# Reading an antibody interface with a XisI family protein

The target is an element excision factor XisI family protein from Cyanophyceae. The site covers its N-terminus, the helical surface that follows, and a few residues from further along the chain. The binder is an antibody Fv. Every structure and effect described here is a prediction, and none rests on a binding measurement.

Target sequence: MESRYRYLNILETIIRDYYNWVNDANNDTDEYCLIIDRERGYFLLHSISWEGDRRYDRTMIFVRLKNDKIWIETDETKRGITPDLLQAGIPNTEIVLGFLPPSKRPLSDFALC

Starting design: VH: DVQLQESGPSLVKPSQTLSLTCSVTGDSIKRYEWSWIRKFPGNRLEYMGYVDSSGDAYYNPSLKSRISITRDTSKNQYYLDLNSVTTEDTATYYCANFPLDYWGQGTLVTVSA VL: DIVLTQSPATLSVTPGNSVSLSCRASQSIRSNLHWYQQKSHESPRLLIKYANSRASGIPSRFRGRGRGTRFRLSINSVETEDFGMYFCQQNWIMNLTFGGGTKLEIK

Numbering runs sequentially along each chain, without an antibody scheme. Each round is compared with the parent, the best design so far.

## 1. Light-chain N32G and W92F

What happens when light-chain N32G and W92F shrink two side chains facing the target's Thr13? The result is a predicted gain, and both are kept.

In CDR-L1, glycine gives up hydrogen bonds to target Asn9 and Thr13. In CDR-L3, phenylalanine loses target Ile10 but still covers Thr13, Ile14 and Ala88, a largely nonpolar patch. These local losses do not explain the gain, though new heavy-chain hydrogen bonds to target Ser3 and Tyr5 may contribute.

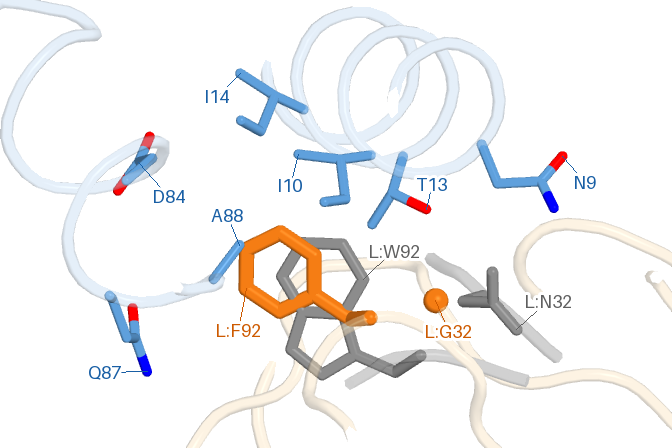
Light-chain W92F and N32G near target Asn9, Thr13, Ile14 and Ala88, with old side chains gray, new ones orange and target residues blue. These views use one predicted model apiece and draw its polar contacts as dashes; the discussion ignores those that don't recur across predictions.

## 2. Heavy-chain P99E

Does CDR-H3 welcome the negative charge of heavy-chain P99E? This substitution is expected to enhance affinity and joins the parent.

Proline rests against target Asn9, whereas glutamate lies against Tyr5 and forms a salt bridge with Arg38. That charge pairing is the likely benefit.

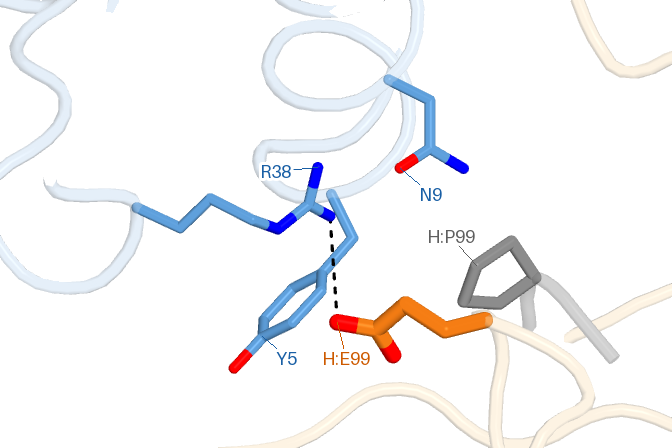
Heavy-chain P99E with target Tyr5, Asn9 and Arg38.

## 3. Light-chain I29S and S31Y

How does CDR-L1 respond to light-chain I29S and S31Y? A large predicted loss follows, and the parent stays.

Light-chain Ile29 only grazes target Thr13, but light-chain Ser31 hydrogen-bonds to target Asp17 and Asn20. Tyrosine may be too bulky there, although the variant cannot be placed reliably enough to tell.

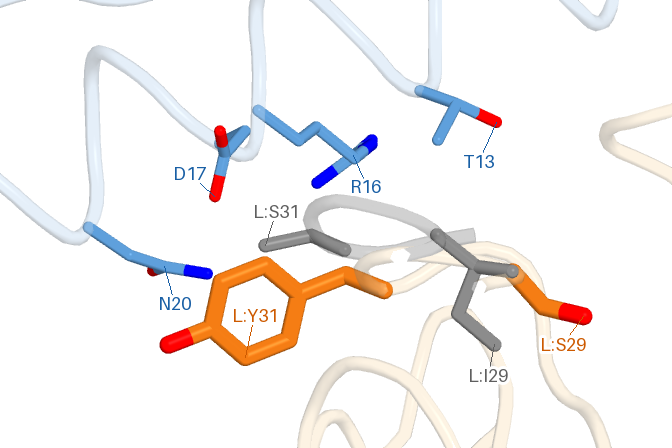
Light-chain S31Y and I29S with target Thr13, Asp17 and Asn20.

## 4. Light-chain I93G and M94L

What about light-chain I93G and M94L in CDR-L3? The pair is expected to reduce affinity sharply and is dropped.

Leucine keeps methionine's contact with target Arg6, and glycine loses only a faint touch on Gln87. However, heavy-chain Glu33 loses hydrogen bonds to target Ser3, Arg4 and Tyr5, so a more flexible loop may be disturbing the neighbouring chain.

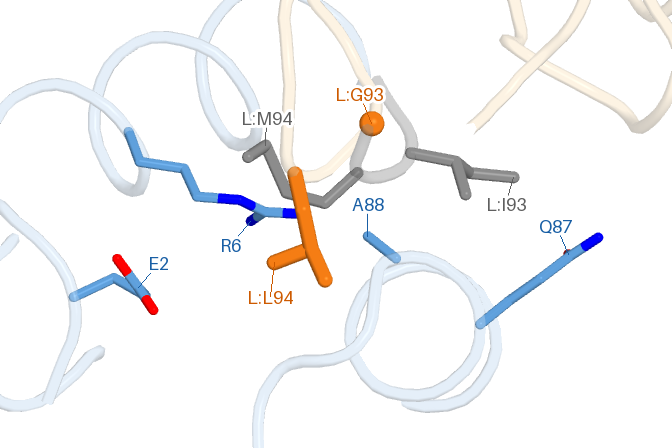
Light-chain M94L and I93G with target Arg6, Gln87 and Ala88.

## 5. Heavy-chain F98Y; light-chain R30K, S53D and N91H

Where does heavy-chain F98Y lead when combined with light-chain R30K, S53D and N91H? It leads to a predicted gain, and all four carry forward.

Light-chain Asp53 turns a marginal contact with target Arg16 into a salt bridge, despite nearby Glu12. Light-chain Lys30 preserves the bridge to target Asp84, and heavy-chain Tyr98 still sits against target Tyr5 and Arg6. Light-chain His91 loses a backbone hydrogen bond to target Arg6 and most contact with Asn9. The new bridge plausibly helps, but no substitution is tested alone.

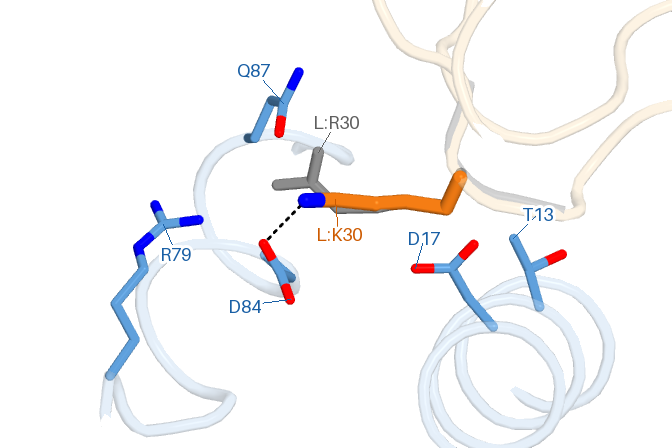
Light-chain R30K with target Asp17, Arg79 and Asp84.

## 6. Heavy-chain R31K

Does heavy-chain R31K in CDR-H1 matter? Predicted affinity is about level, so the parent stands. Both side chains are positive, and both merely brush target Tyr5.

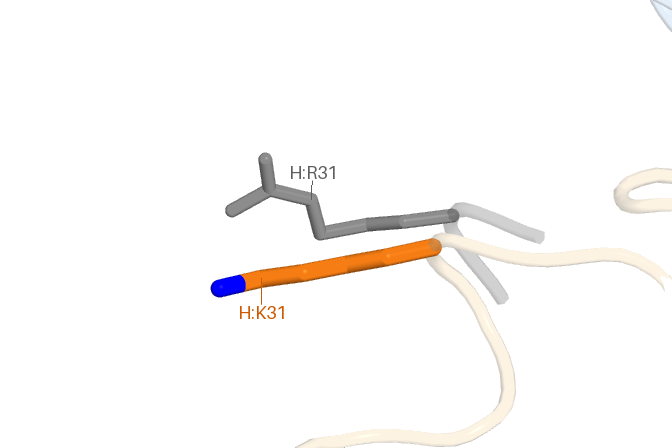
Heavy-chain R31K, with no target residue close enough to draw.

## 7. Heavy-chain Y98W

What does the larger ring of heavy-chain Y98W do? It brings a predicted loss, and tyrosine stays.

Tryptophan still contacts target Tyr5 and Arg6 and adds a hydrogen bond to the Tyr5 backbone. Yet heavy-chain Glu33 and Ser53 lose bonds to the target backbone at Arg6 and Glu2, suggesting that the extra bulk shifts its neighbours.

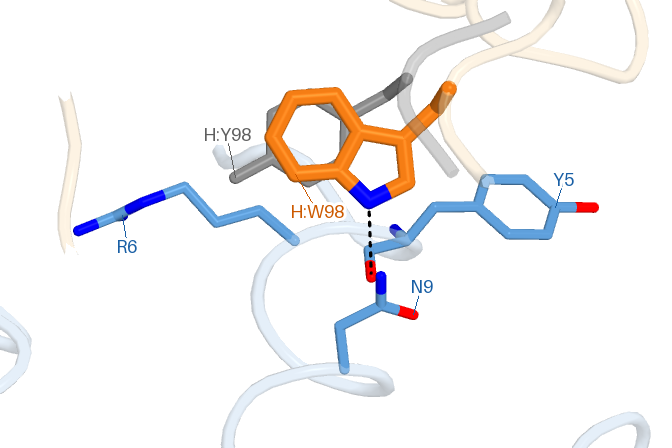
Heavy-chain Y98W with target Tyr5, Arg6 and Asn9.

## 8. Heavy-chain Y98T; light-chain F92M

What if heavy-chain Y98T and light-chain F92M remove two rings? The predicted loss is large, and neither is kept.

Threonine leaves target Arg6 and scarcely reaches Tyr5. Methionine retains target Thr13 and Ala88 but loses Ile14 and Asp84. Thinner packing at either site could be responsible.

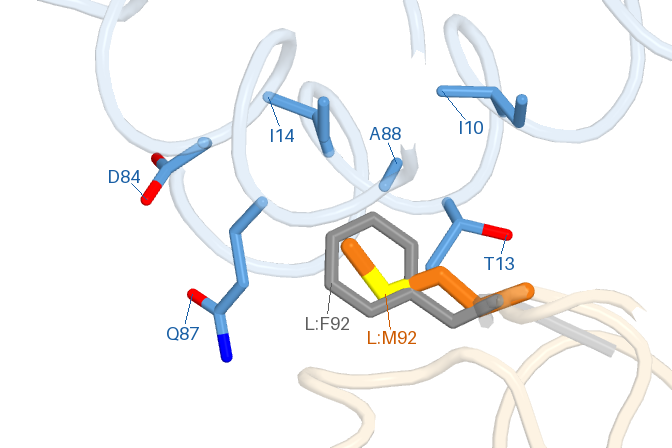
Light-chain F92M with target Thr13, Ile14, Asp84 and Ala88.

## 9. Heavy-chain S54A; light-chain S31N

Can two serines be exchanged, through heavy-chain S54A and light-chain S31N? Doing so is expected to reduce affinity greatly, and the parent remains.

Asparagine still touches target Asp17, but the hydrogen bonds to Asp17 and Asn20 vanish. Alanine, in CDR-H2, loses contact with target Glu2. Either may matter, and one polar side chain need not reproduce another's bonding geometry.

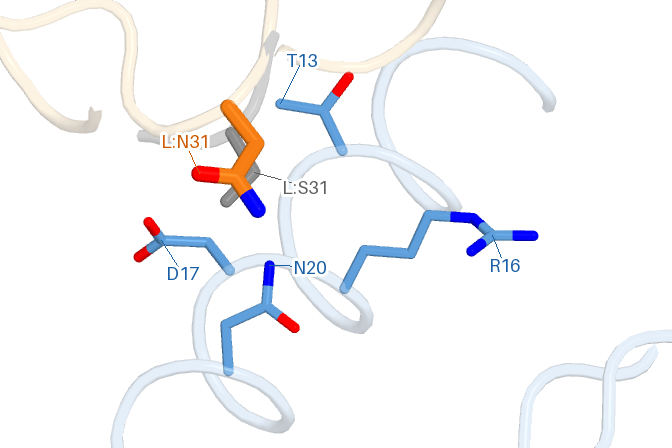
Light-chain S31N with target Asp17 and Asn20.

## 10. Heavy-chain Y32R

How does heavy-chain Y32R fare, trading a ring for a charge? Little change is predicted, and it is not adopted. Arginine lies against target Tyr5 as tyrosine does, and its added hydrogen bond there brings no evident advantage.

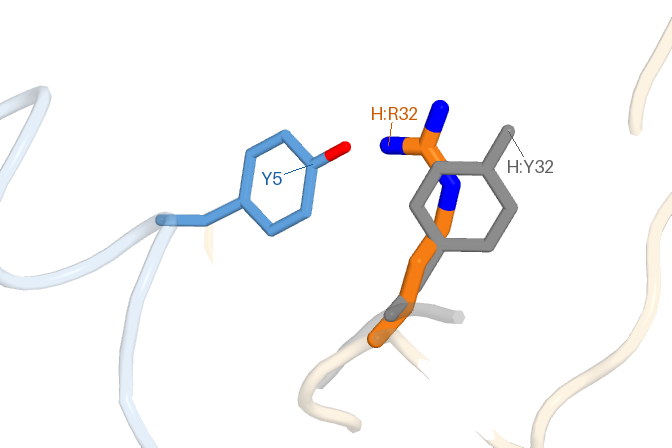
Heavy-chain Y32R with target Tyr5.

## 11. Heavy-chain R31Y and Y32H; light-chain S28A and S31P

What comes of heavy-chain R31Y and Y32H with light-chain S28A and S31P? The set is discarded after a large predicted loss.

Heavy-chain Tyr31 and light-chain Ala28 remain peripheral, while heavy-chain His32 swaps packing against target Tyr5 for a hydrogen bond. Proline touches target Thr13, Arg16 and Asp17 but, lacking a hydroxyl and a backbone NH, makes none of serine's hydrogen bonds. That is one plausible cost among four changes.

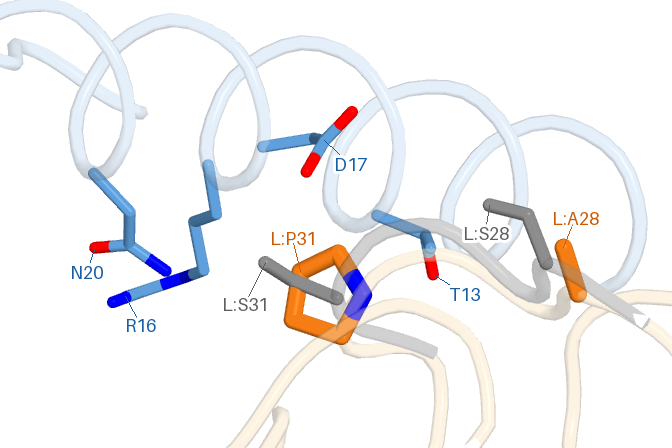
Light-chain S31P and S28A with target Thr13, Arg16, Asp17 and Asn20.

## 12. Heavy-chain E99G

What happens when heavy-chain E99G removes a side chain altogether? It is expected to reduce affinity, so glutamate stays.

Glycine holds neither target Tyr5 nor Arg38. Glutamate now outperforms both proline and glycine, which supports a role for the salt bridge.

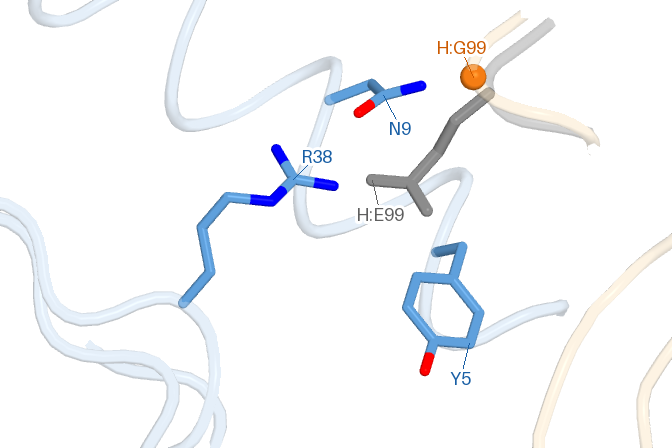
Heavy-chain E99G with target Tyr5 and Arg38.

## 13. Light-chain Y50D

Does light-chain Y50D suit a CDR-L2 position beside target Arg16? This single substitution gives a large predicted loss and is rejected.

Tyrosine spans target Glu12, Thr13 and Arg16 and hydrogen-bonds to Asn9 and Arg38. Aspartate keeps the Arg16 contact and bonds to Thr13, but loses the rest and puts negative charge near Glu12. Lost coverage and repulsion probably both count.

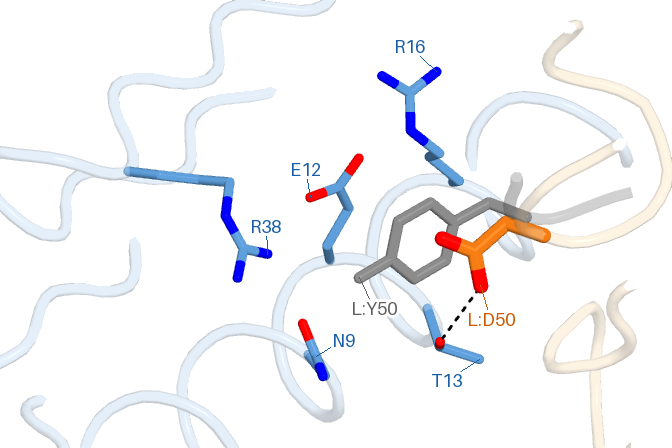
Light-chain Y50D with target Asn9, Glu12, Thr13, Arg16 and Arg38.

## 14. Heavy-chain Y50F, D52A and E99K; light-chain G32E

How do heavy-chain Y50F, D52A and E99K combine with light-chain G32E? They are expected to reduce affinity severely, leaving the parent in place.

No dependable binding arrangement emerges, so we can only infer from the parent. Phenylalanine lacks the hydroxyl that bonds to target Ser3, lysine could repel Arg38, and glutamate might crowd Thr13. Alanine removes a like charge near target Glu2, apparently without compensating.

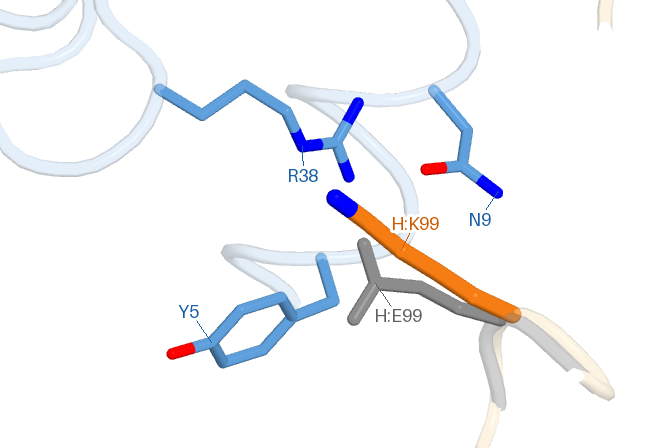
Heavy-chain E99K, laid onto the parent's pose, with target Tyr5, Asn9 and Arg38.

## 15. Heavy-chain Y58N

What does heavy-chain Y58N change in CDR-H2? Expected affinity hardly moves, and the parent is retained. Tyrosine only skims target Ser3 and asparagine makes no lasting contact, so the position seems peripheral.

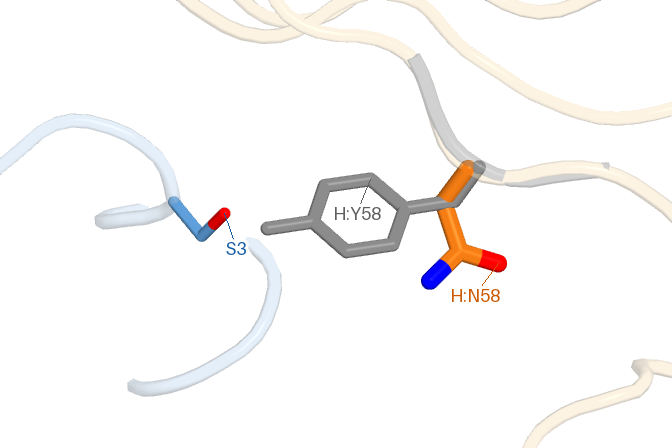
Heavy-chain Y58N with target Ser3.

## 16. Heavy-chain D52T and Y58S; light-chain Q27L and S31H

What should we expect from heavy-chain D52T and Y58S plus light-chain Q27L and S31H? A large predicted loss rules the set out.

Threonine gives up contact with target Glu2, while the new serine and leucine lose only glancing contacts. Histidine rests against target Arg16, Asp17 and Asn20 without the original hydrogen bonds. Suspicion again falls on light-chain position 31, though it never changes alone.

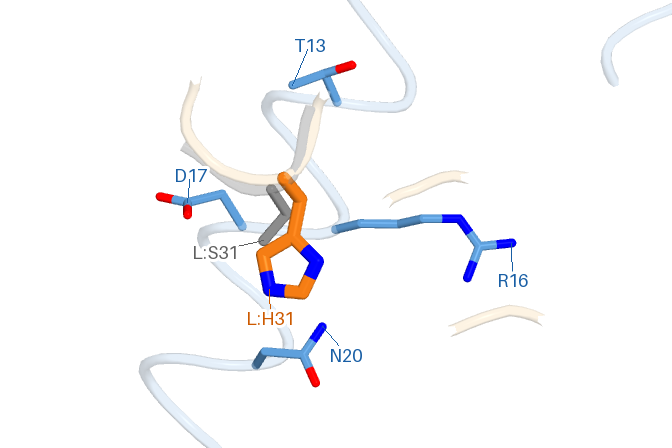
Light-chain S31H with target Arg16, Asp17 and Asn20.

## 17. Heavy-chain E33A and D52L; light-chain K30V and Y50R

What if heavy-chain E33A and D52L and light-chain K30V and Y50R redistribute charge? The predicted loss is large, and none carries forward.

Alanine forfeits glutamate's hydrogen bonds to the target backbone from Arg4 to Arg6, while leucine still touches Glu2. Valine loses the salt bridge to target Asp84. Arginine pairs with target Glu12, but sits near positive Arg16 and drops the bonds to Asn9 and Arg38. One new bridge apparently cannot repay these losses.

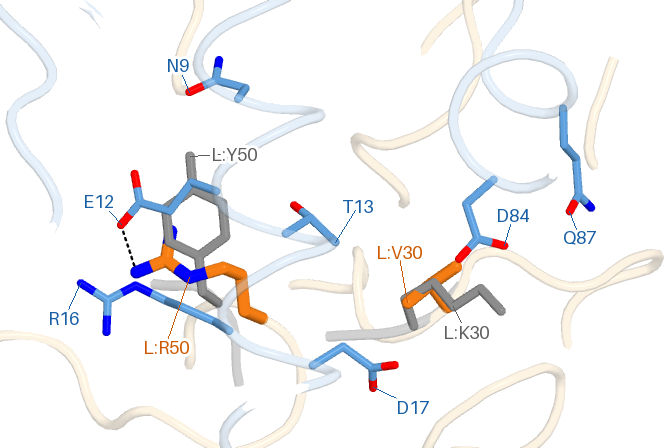
Light-chain Y50R and K30V with target Glu12, Arg16, Asp17 and Asp84.

## What this target wants

The best design comes from round 5 and shows a large predicted gain over the start, with a confidently modelled interface. It carries heavy-chain F98Y and P99E and light-chain R30K, N32G, S53D, N91H and W92F.

Final design: VH: DVQLQESGPSLVKPSQTLSLTCSVTGDSIKRYEWSWIRKFPGNRLEYMGYVDSSGDAYYNPSLKSRISITRDTSKNQYYLDLNSVTTEDTATYYCANYELDYWGQGTLVTVSA VL: DIVLTQSPATLSVTPGNSVSLSCRASQSIKSGLHWYQQKSHESPRLLIKYANDRASGIPSRFRGRGRGTRFRLSINSVETEDFGMYFCQQHFIMNLTFGGGTKLEIK

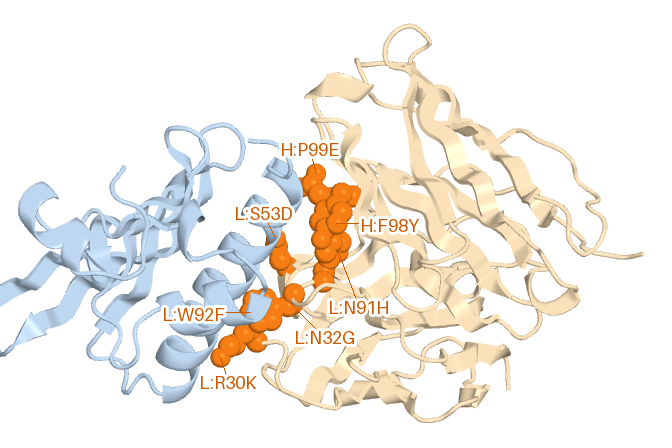
The final complex, with the target pale blue, the binder pale orange and side chains that differ from the start as orange spheres.

On the heavy chain, the predictions favor Glu99 opposite target Arg38 and a medium-sized aromatic at position 98 against target Tyr5 and Arg6. They also appear to favor heavy-chain Glu33 and Ser53 holding the target's N-terminal backbone. Heavy-chain positions 31, 32 and 58 tolerate the single substitutions tried.

On the light chain, they favor Tyr50 lying across the target helix. Evidence from combined substitutions also points to small, hydrogen-bonding Ser31 at target Asp17 and Asn20, Phe92 on the nonpolar patch, a positive residue at position 30 facing target Asp84, and Asp53 facing target Arg16.

The predictions disfavor tryptophan at heavy-chain 98, glycine at heavy-chain 99 and aspartate at light-chain 50, along with every tested combination that replaces light-chain Ser31 or the light-chain Ile93 and Met94 pair.